A nanobody against a bacterial VOC domain-containing protein

A glutamate projects from a helix of this bacterial VOC domain-containing protein, placing a negative charge beside loops rich in proline, glycine and hydrophobic side chains. This surface is the target site for a nanobody.

Target sequence: MKVIGIDHVQLAMPHGGEYEAREFFVDVLGMEEIRKPAHLAINGGCWFTSGNAHIHCGVEHDFMPAQRAHPALLVDDLPSLVTKLEENGYPFTPGKPLDGYRRGDVSDPFGNRIELMQKV

Starting binder: QVQLVESGGGLVQAGGSLRLSCAASGYIDKYKAMGWFRQAPGKEREGVAAMNLRGIFSLYADSVKGRFTISRDKGKNTVYLQMDSLKPEDTATYYCAAMPNLNFNNPHNQWGQGTQVTVSS

Predicted starting complex, target first:
Amino acid sequence: MKVIGIDHVQLAMPHGGEYEAREFFVDVLGMEEIRKPAHLAINGGCWFTSGNAHIHCGVEHDFMPAQRAHPALLVDDLPSLVTKLEENGYPFTPGKPLDGYRRGDVSDPFGNRIELMQKV
Amino acid sequence: QVQLVESGGGLVQAGGSLRLSCAASGYIDKYKAMGWFRQAPGKEREGVAAMNLRGIFSLYADSVKGRFTISRDKGKNTVYLQMDSLKPEDTATYYCAAMPNLNFNNPHNQWGQGTQVTVSS
């Protein structure tokens, strides 16, 4: 028996940050928001999907962004996405080389580190 | 390019209060937050307080929680830092910052020239 995949990755955000999360994950990254089940929606937060990628932004009281922990998201056209990120006020930092990938980091609106990768 | 102008620093006795202000102008559309950093002699610059420009949420360093309050002026790109119950260890140069997001460690944070706060015992 074995792990067969990742169902989702949870990110933390401050209370009231849903608008900023939607701007970043939907409008800039091109993901789609999906509705949380009603019994979970009372806790705030929002869920996003694109293909097999699922990101859950959950409210954390006393929120601080993690310094090292992050998801790595596969993207289809990293150079074009980088242009869009920069135009929307999300500076991109190129990553150290990894054979077979273009990659680098962006911070979400709350300072969570998000790695973006394109298979080449 | 963004310009940041800090004011309100000075000398104050321990237990006293100061209010810093920072006006941002120029190209600010790349920045979703503003905040304050400080640097004491011989130490690294550290984040103190930050808030998103919608005014909905803020972050504070543990060392200043309950004593410092960040706020903003809705009609301007101006943020304030109300510093109460000041201690000698709060002595530092305080820098206003334009921040892409609410992360004190973002390498793209931009700082002003700074204003000196000195707290005498």
């Amino acid at each position: 028996m074995k792990v067969i995949g990742i169902d989702h990755v949870q990110l933390a955000m401050p209370h009231g940050g849903e608008y900023e999360a939607r701007e970043f994950f939907v409008d800039v990254l091109g993901m789609e928001e999906i509705r949380k089940p009603a019994h979970l929606a009372i806790n705030g937060g929002c869920w996003f999907t694109s293909g097999n990628a699922h990101i859950h932004c959950g409210v954390e009281h006393d929120f601080m962004p993690a310094q090292r922990a992050h998801p790595a998201l596969l993207v289809d056209d990293l150079p074009s996405l980088v242009t869009k990120l920069e135009e929307n006020g999300y500076p991109f930092t190129p990553g150290k080389p990894l054979d077979g990938y273009r990659r680098g980091d962006v911070s979400d609106p709350f300072g969570n580190r998000i790695e973006l990768m394109q298979k080449v | 390019q963004v310009q940041l102008v800090e004011s309100g620093g000075g000398l104050v006795q321990a237990g006293g209060s100061l209010r810093l202000s920072c006006a941002a102008s120029g190209y600010i559309d790349k920045y979703k937050a503003m905040g304050w950093f400080r640097q004491a002699p011989g130490k690294e610059r550290e984040g103190v307080a930050a808030m998103n420009l919608r005014g909905i949420f803020s972050l504070y360093a543990d060392s200043v929680k309950g004593r410092f309050t960040i706020s903003r002026d809705k009609g301007k790109n101006t943020v304030y830092l109300q510093m109460d119950s000041l201690k000698p260890e709060d002595t530092a140069t305080y820098y206003c910052a334009a921040m892409p997001n609410l992360n004190f460690n973002n390498p793209h944070n931009q700082w002003g020239q700074g204003t000196q706060v000195t707290v005498s015992s």

All structures and binding effects here are model predictions, and experiments might show otherwise. Numbering runs sequentially along each chain, not by an antibody scheme. Every swap is made in the binder, and each mutant is compared with the template, the best design so far.

The first mutant is I56W/N103Y. In CDR2, I56 rests on target G16, while N103 in CDR3 lies against target G111 and hydrogen-bonds to its backbone. Predicted affinity decreases relative to the starting template. The mutant cannot be placed reliably on the target. Two large rings may be hard to fit so near the target backbone, but neither can be blamed alone.

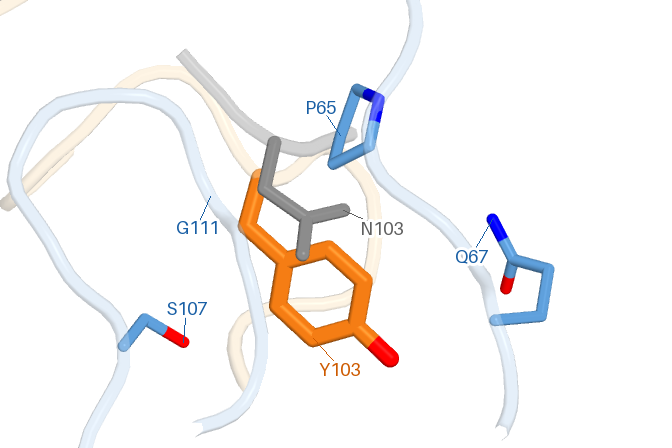
N103Y beside target P65, Q67, S107 and G111, with the old side chain gray, the new one orange and target residues blue. Each close-up shows one of several predicted models, with close polar atoms joined by dashes; some don't hold up in repeat predictions, and the text doesn't count them.

F57I/N105K replaces a CDR2 ring that touches target P14, E20 and F110, and a CDR3 asparagine that grazes target Q67. A large improvement is predicted, and this mutant becomes the template. I57 keeps only P14, and K105 still just brushes Q67. Elsewhere, binder framework K65 gains a salt bridge to target D62, and binder L102 and F104 settle on target F110 and M64, respectively. The smaller isoleucine may let its neighbors seat better, although the two swaps are not separated here.

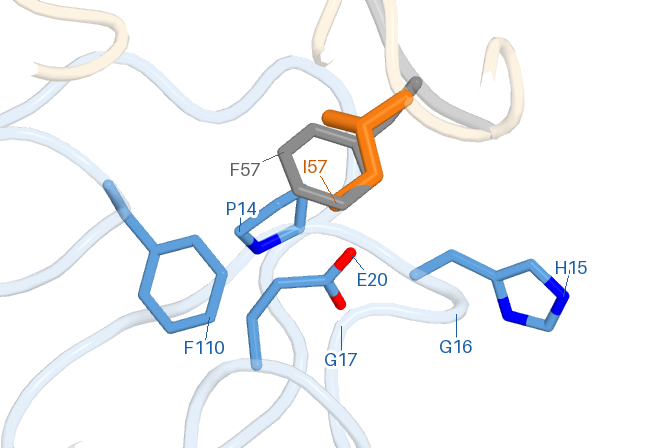
F57I beside target P14, G16, E20 and F110.

K105S shortens the lysine that brushes target Q67. Bearing serine, the binder is predicted to bind much less strongly. S105 makes no lasting contact. So faint a lost touch does not explain the drop, though the lysine's reach or charge may matter.

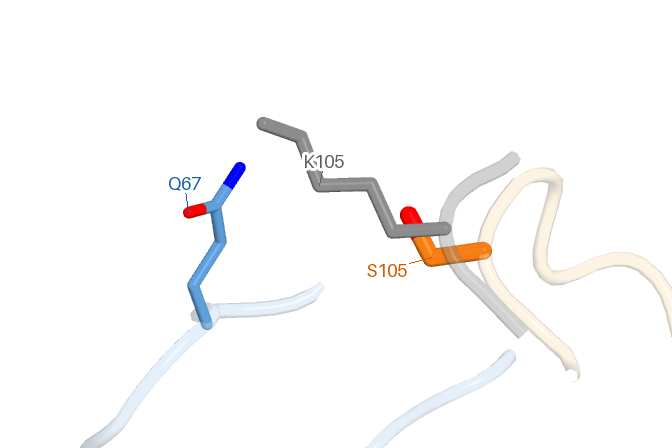
K105S beside target Q67.

N52R replaces the CDR2 asparagine that hydrogen-bonds to target E20, the helix glutamate. Computed affinity falls far below the template's. No dependable arrangement of the complex emerges. Arginine complements the glutamate's charge, but is probably too long for a position where a short amide already reaches.

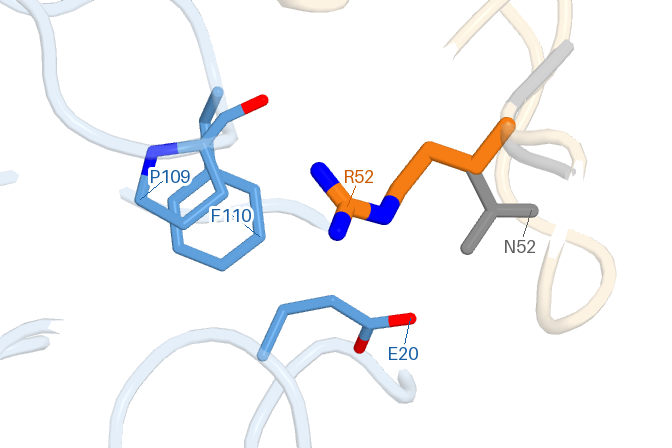
N52R laid onto the template's pose, with target E20, P109 and F110.

L102Y alters a CDR3 leucine that leans on target F110 and shares a backbone-to-backbone hydrogen bond with target P109. The prediction is a severe impairment. The binder's placement becomes uncertain, perhaps because a rigid, longer side chain cannot fit where the two backbones meet.

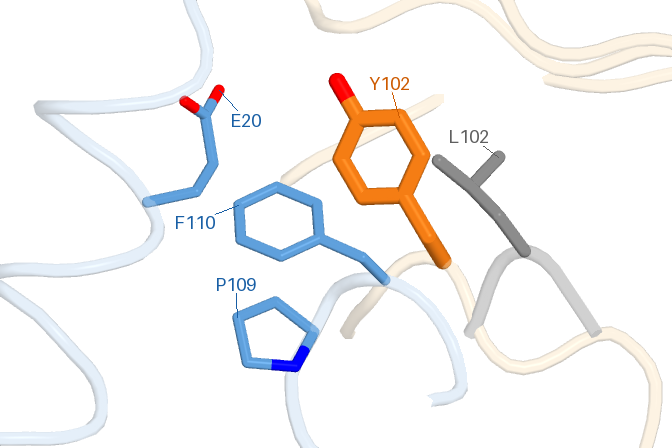
L102Y beside target E20, P109 and F110.

P100F exchanges the CDR3 proline that sits against target P91. With this swap, the modelled binder holds the target much more strongly, and F100 joins the template. The ring covers both G89 and P91 of the target, and binder K30 gains contact with target E87. Glycine leaves its backbone exposed, which plausibly gives a broad aromatic face room to lie beside the proline.

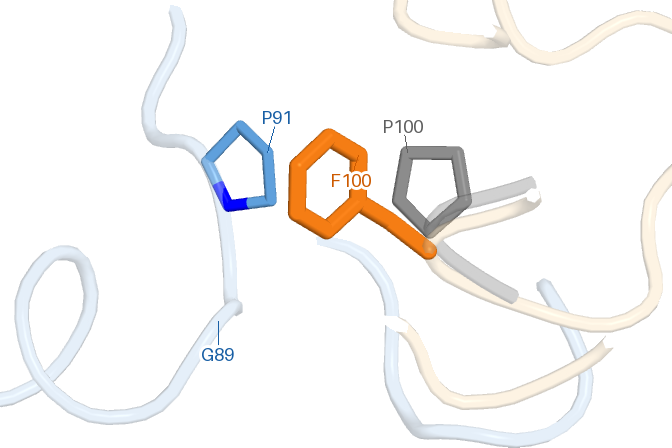
P100F beside target G89 and P91.

K30T/H108N changes a CDR1 lysine lying along target E87 and G89, and a CDR3 histidine resting on target P91. Expected affinity drops steeply against the template. T30 has no stable partner, N108 only skims G89 and P91, and the binder shifts. Its N106 and P107 now meet P91, but its K32 loses target N88 and Y90, and its L59 loses target M64. The longer original side chains may hold this edge in register, with their separate shares unknown.

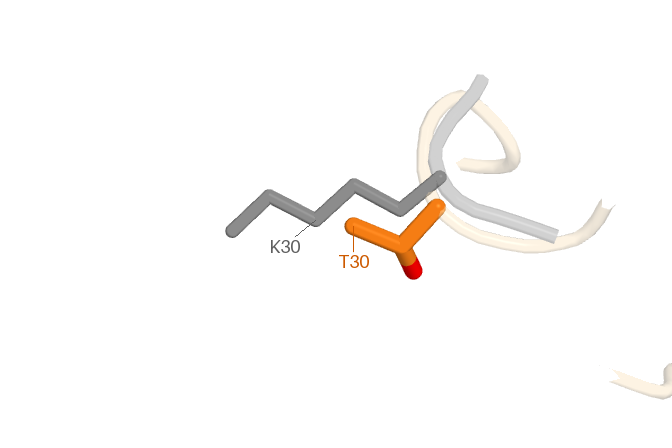
K30T with the old binder laid onto the new pose and no target residue near enough to draw.

N101S trims a CDR3 asparagine that, in the current template, nestles against target P109 and G111. The computed effect is an impairment. Serine retains only P109, and binder L59 slips off target M64. The larger amide seems to fill this stretch of loop better.

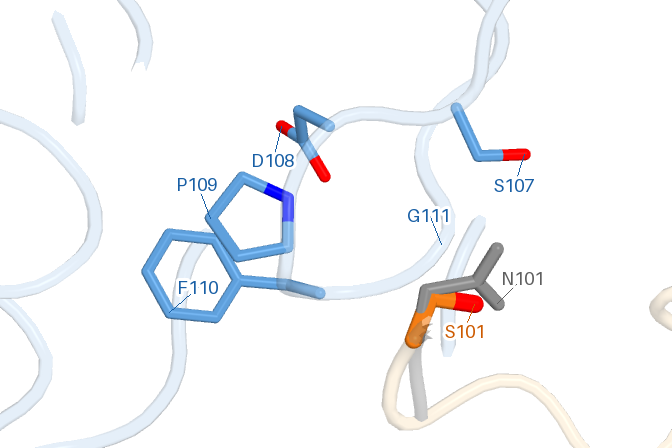
N101S beside the target loop from S107 to G111.

L59Q puts an amide in place of the CDR2 leucine that contacts target F63 and M64. Carrying glutamine, the binder is expected to bind less strongly. Q59 hydrogen-bonds to the backbone of F63, but the leucine's packing is gone, and binder F104 also leaves M64. One polar bond apparently does not repay the lost hydrophobic cover.

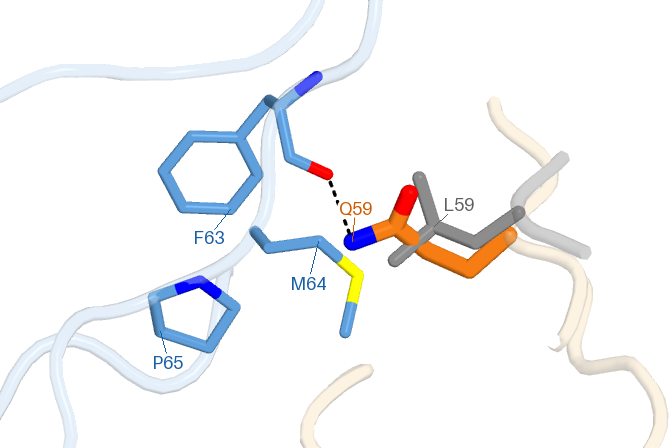
L59Q beside target F63, M64 and P65.

R54Y replaces a CDR2 arginine that forms a salt bridge with target E20, lies against Y19 and hydrogen-bonds to the backbone of G16. Predicted affinity decreases sharply from that of the template. No bound position can be trusted for this mutant. Tyrosine offers a packing surface, but presumably cannot stand in for a charged group with several hydrogen-bond donors.

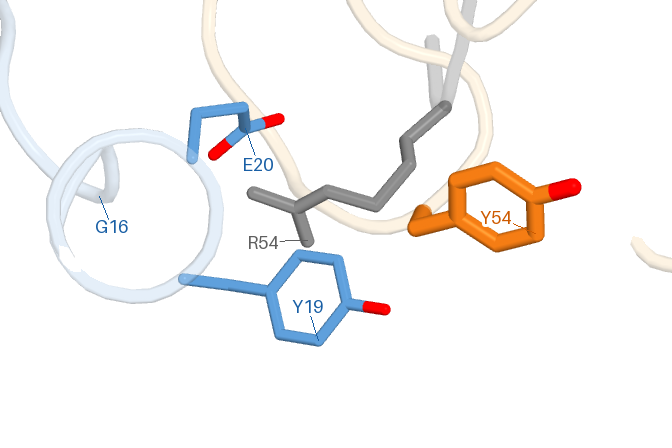
R54Y beside target G16, Y19 and E20.

N106D adds a negative charge at a CDR3 position with no persistent target contact. An improvement is predicted, and the swap is carried forward. D106 only grazes target S107, while binder K30 gains a hydrogen bond to the backbone of target E86 and binder K32 gains contact with target G89. The local touch explains little, so the benefit may come indirectly from how the binder sits.

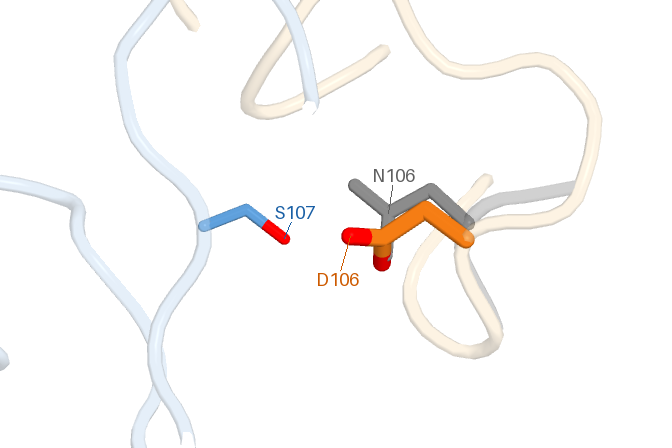
N106D beside target S107.

L102V shortens the leucine that meets target F110 and bonds through its backbone to target P109. With valine there, the binder is modelled to bind less strongly. V102 still touches F110, as binder I57 now does, but the backbone bond disappears, along with the salt bridge from binder K65 to target D62. Branching next to the main chain may disturb the close approach that leucine allows.

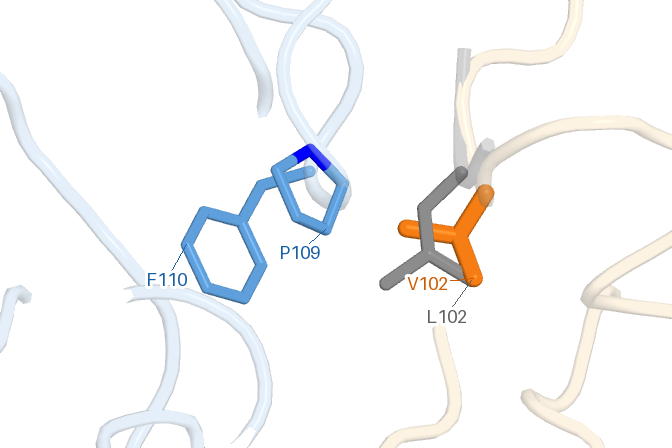
L102V beside target P109 and F110.

K32T/L59F alters two separate patches. K32 in CDR1 hydrogen-bonds to the backbone of target N88 and lies across G89 and Y90, while binder L59 covers target F63 and M64. Computed affinity is greatly reduced relative to the template. T32 scarcely reaches N88 and G89, and F59 keeps only F63. Binder R54, L102 and F104 each lose a contact too. Lost reach, added bulk or both may unseat the interface.

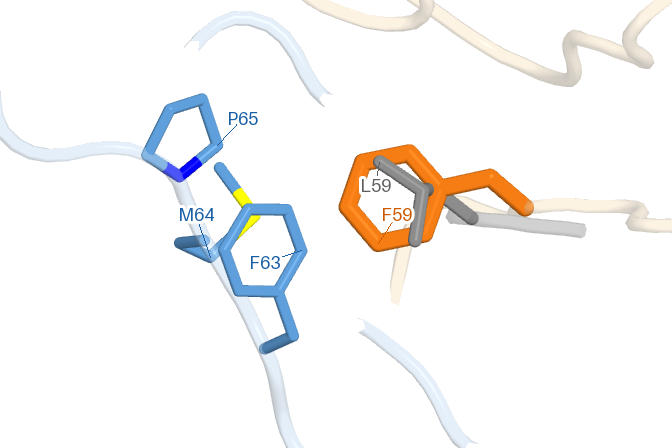
L59F beside target F63, M64 and P65.

I57D introduces a carboxylate where isoleucine now touches target P14 and G16. The expected result is a large impairment. D57 keeps P14 but lies close to the like charge of target E20, and binder R54 loses its hold on target G16, Y19 and E20. Repulsion probably disrupts the polar network around the glutamate.

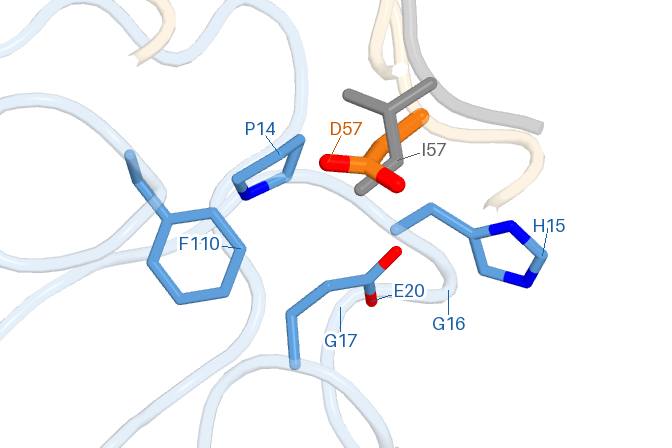
I57D beside target P14, G16, E20 and F110.

N52D/L102R changes both the asparagine bonded to target E20 and the leucine engaging target P109 and F110. Bearing the pair, the binder is predicted to bind far less strongly. R102 forms a salt bridge to E20 and a hydrogen bond to the P109 backbone, but gives up F110. D52 sets a negative charge beside E20, and binder R54 gains a salt bridge to target E23 while losing G16 and Y19. The new ion pairs seem unable to offset the repulsion and lost packing.

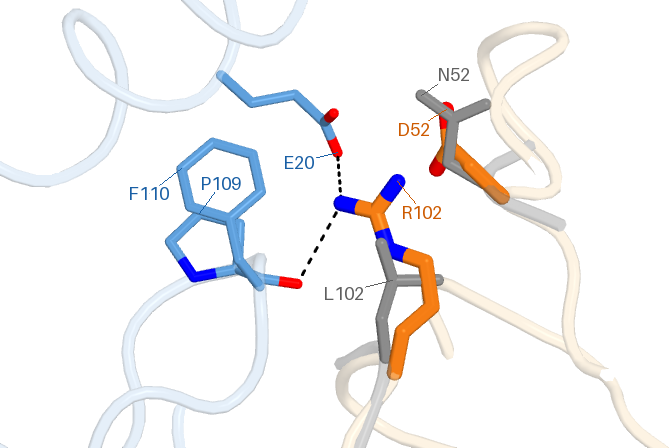
L102R and N52D beside target E20, P109 and F110.

The best design overall carries F57I/P100F/N105K/N106D. It is predicted to bind far better than the starting nanobody, and its interface is modelled with confidence.

Final binder: QVQLVESGGGLVQAGGSLRLSCAASGYIDKYKAMGWFRQAPGKEREGVAAMNLRGIISLYADSVKGRFTISRDKGKNTVYLQMDSLKPEDTATYYCAAMFNLNFKDPHNQWGQGTQVTVSS

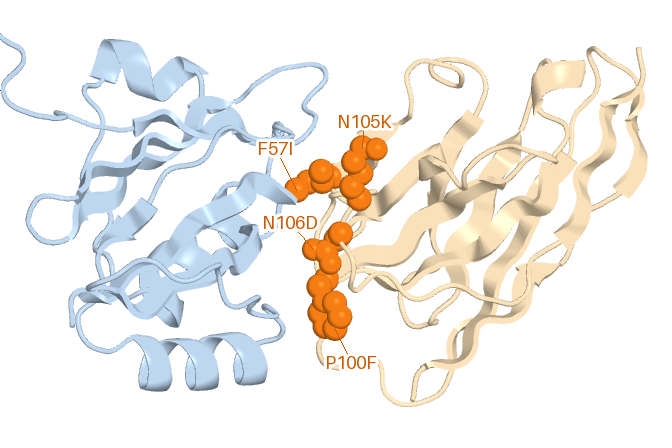
The whole final complex, with the target pale blue, the binder pale orange and side chains that differ from the start as orange spheres.

Around target E20, the predictions favor a short neutral amide at binder position 52, arginine at 54 and a compact hydrophobic residue at 57. They favor leucine at 59 for target F63 and M64, and at 102 for target F110 and the backbone bond to P109, flanked by binder asparagines 101 and 103. The target stretch from E86 to P91 is best served by an aromatic ring at binder position 100, with K30, K32 and H108 retained, though these three are changed only in double mutants. Lysine at 105 and aspartate at 106 are also preferred, for reasons their light contacts leave unclear.

The predictions disfavor acidic side chains near target E20, added bulk at binder positions 52 and 102, and shorter side chains at 101, 102 and 105. On this surface, a new hydrogen bond or salt bridge appears to be a poor trade when it costs established hydrophobic packing.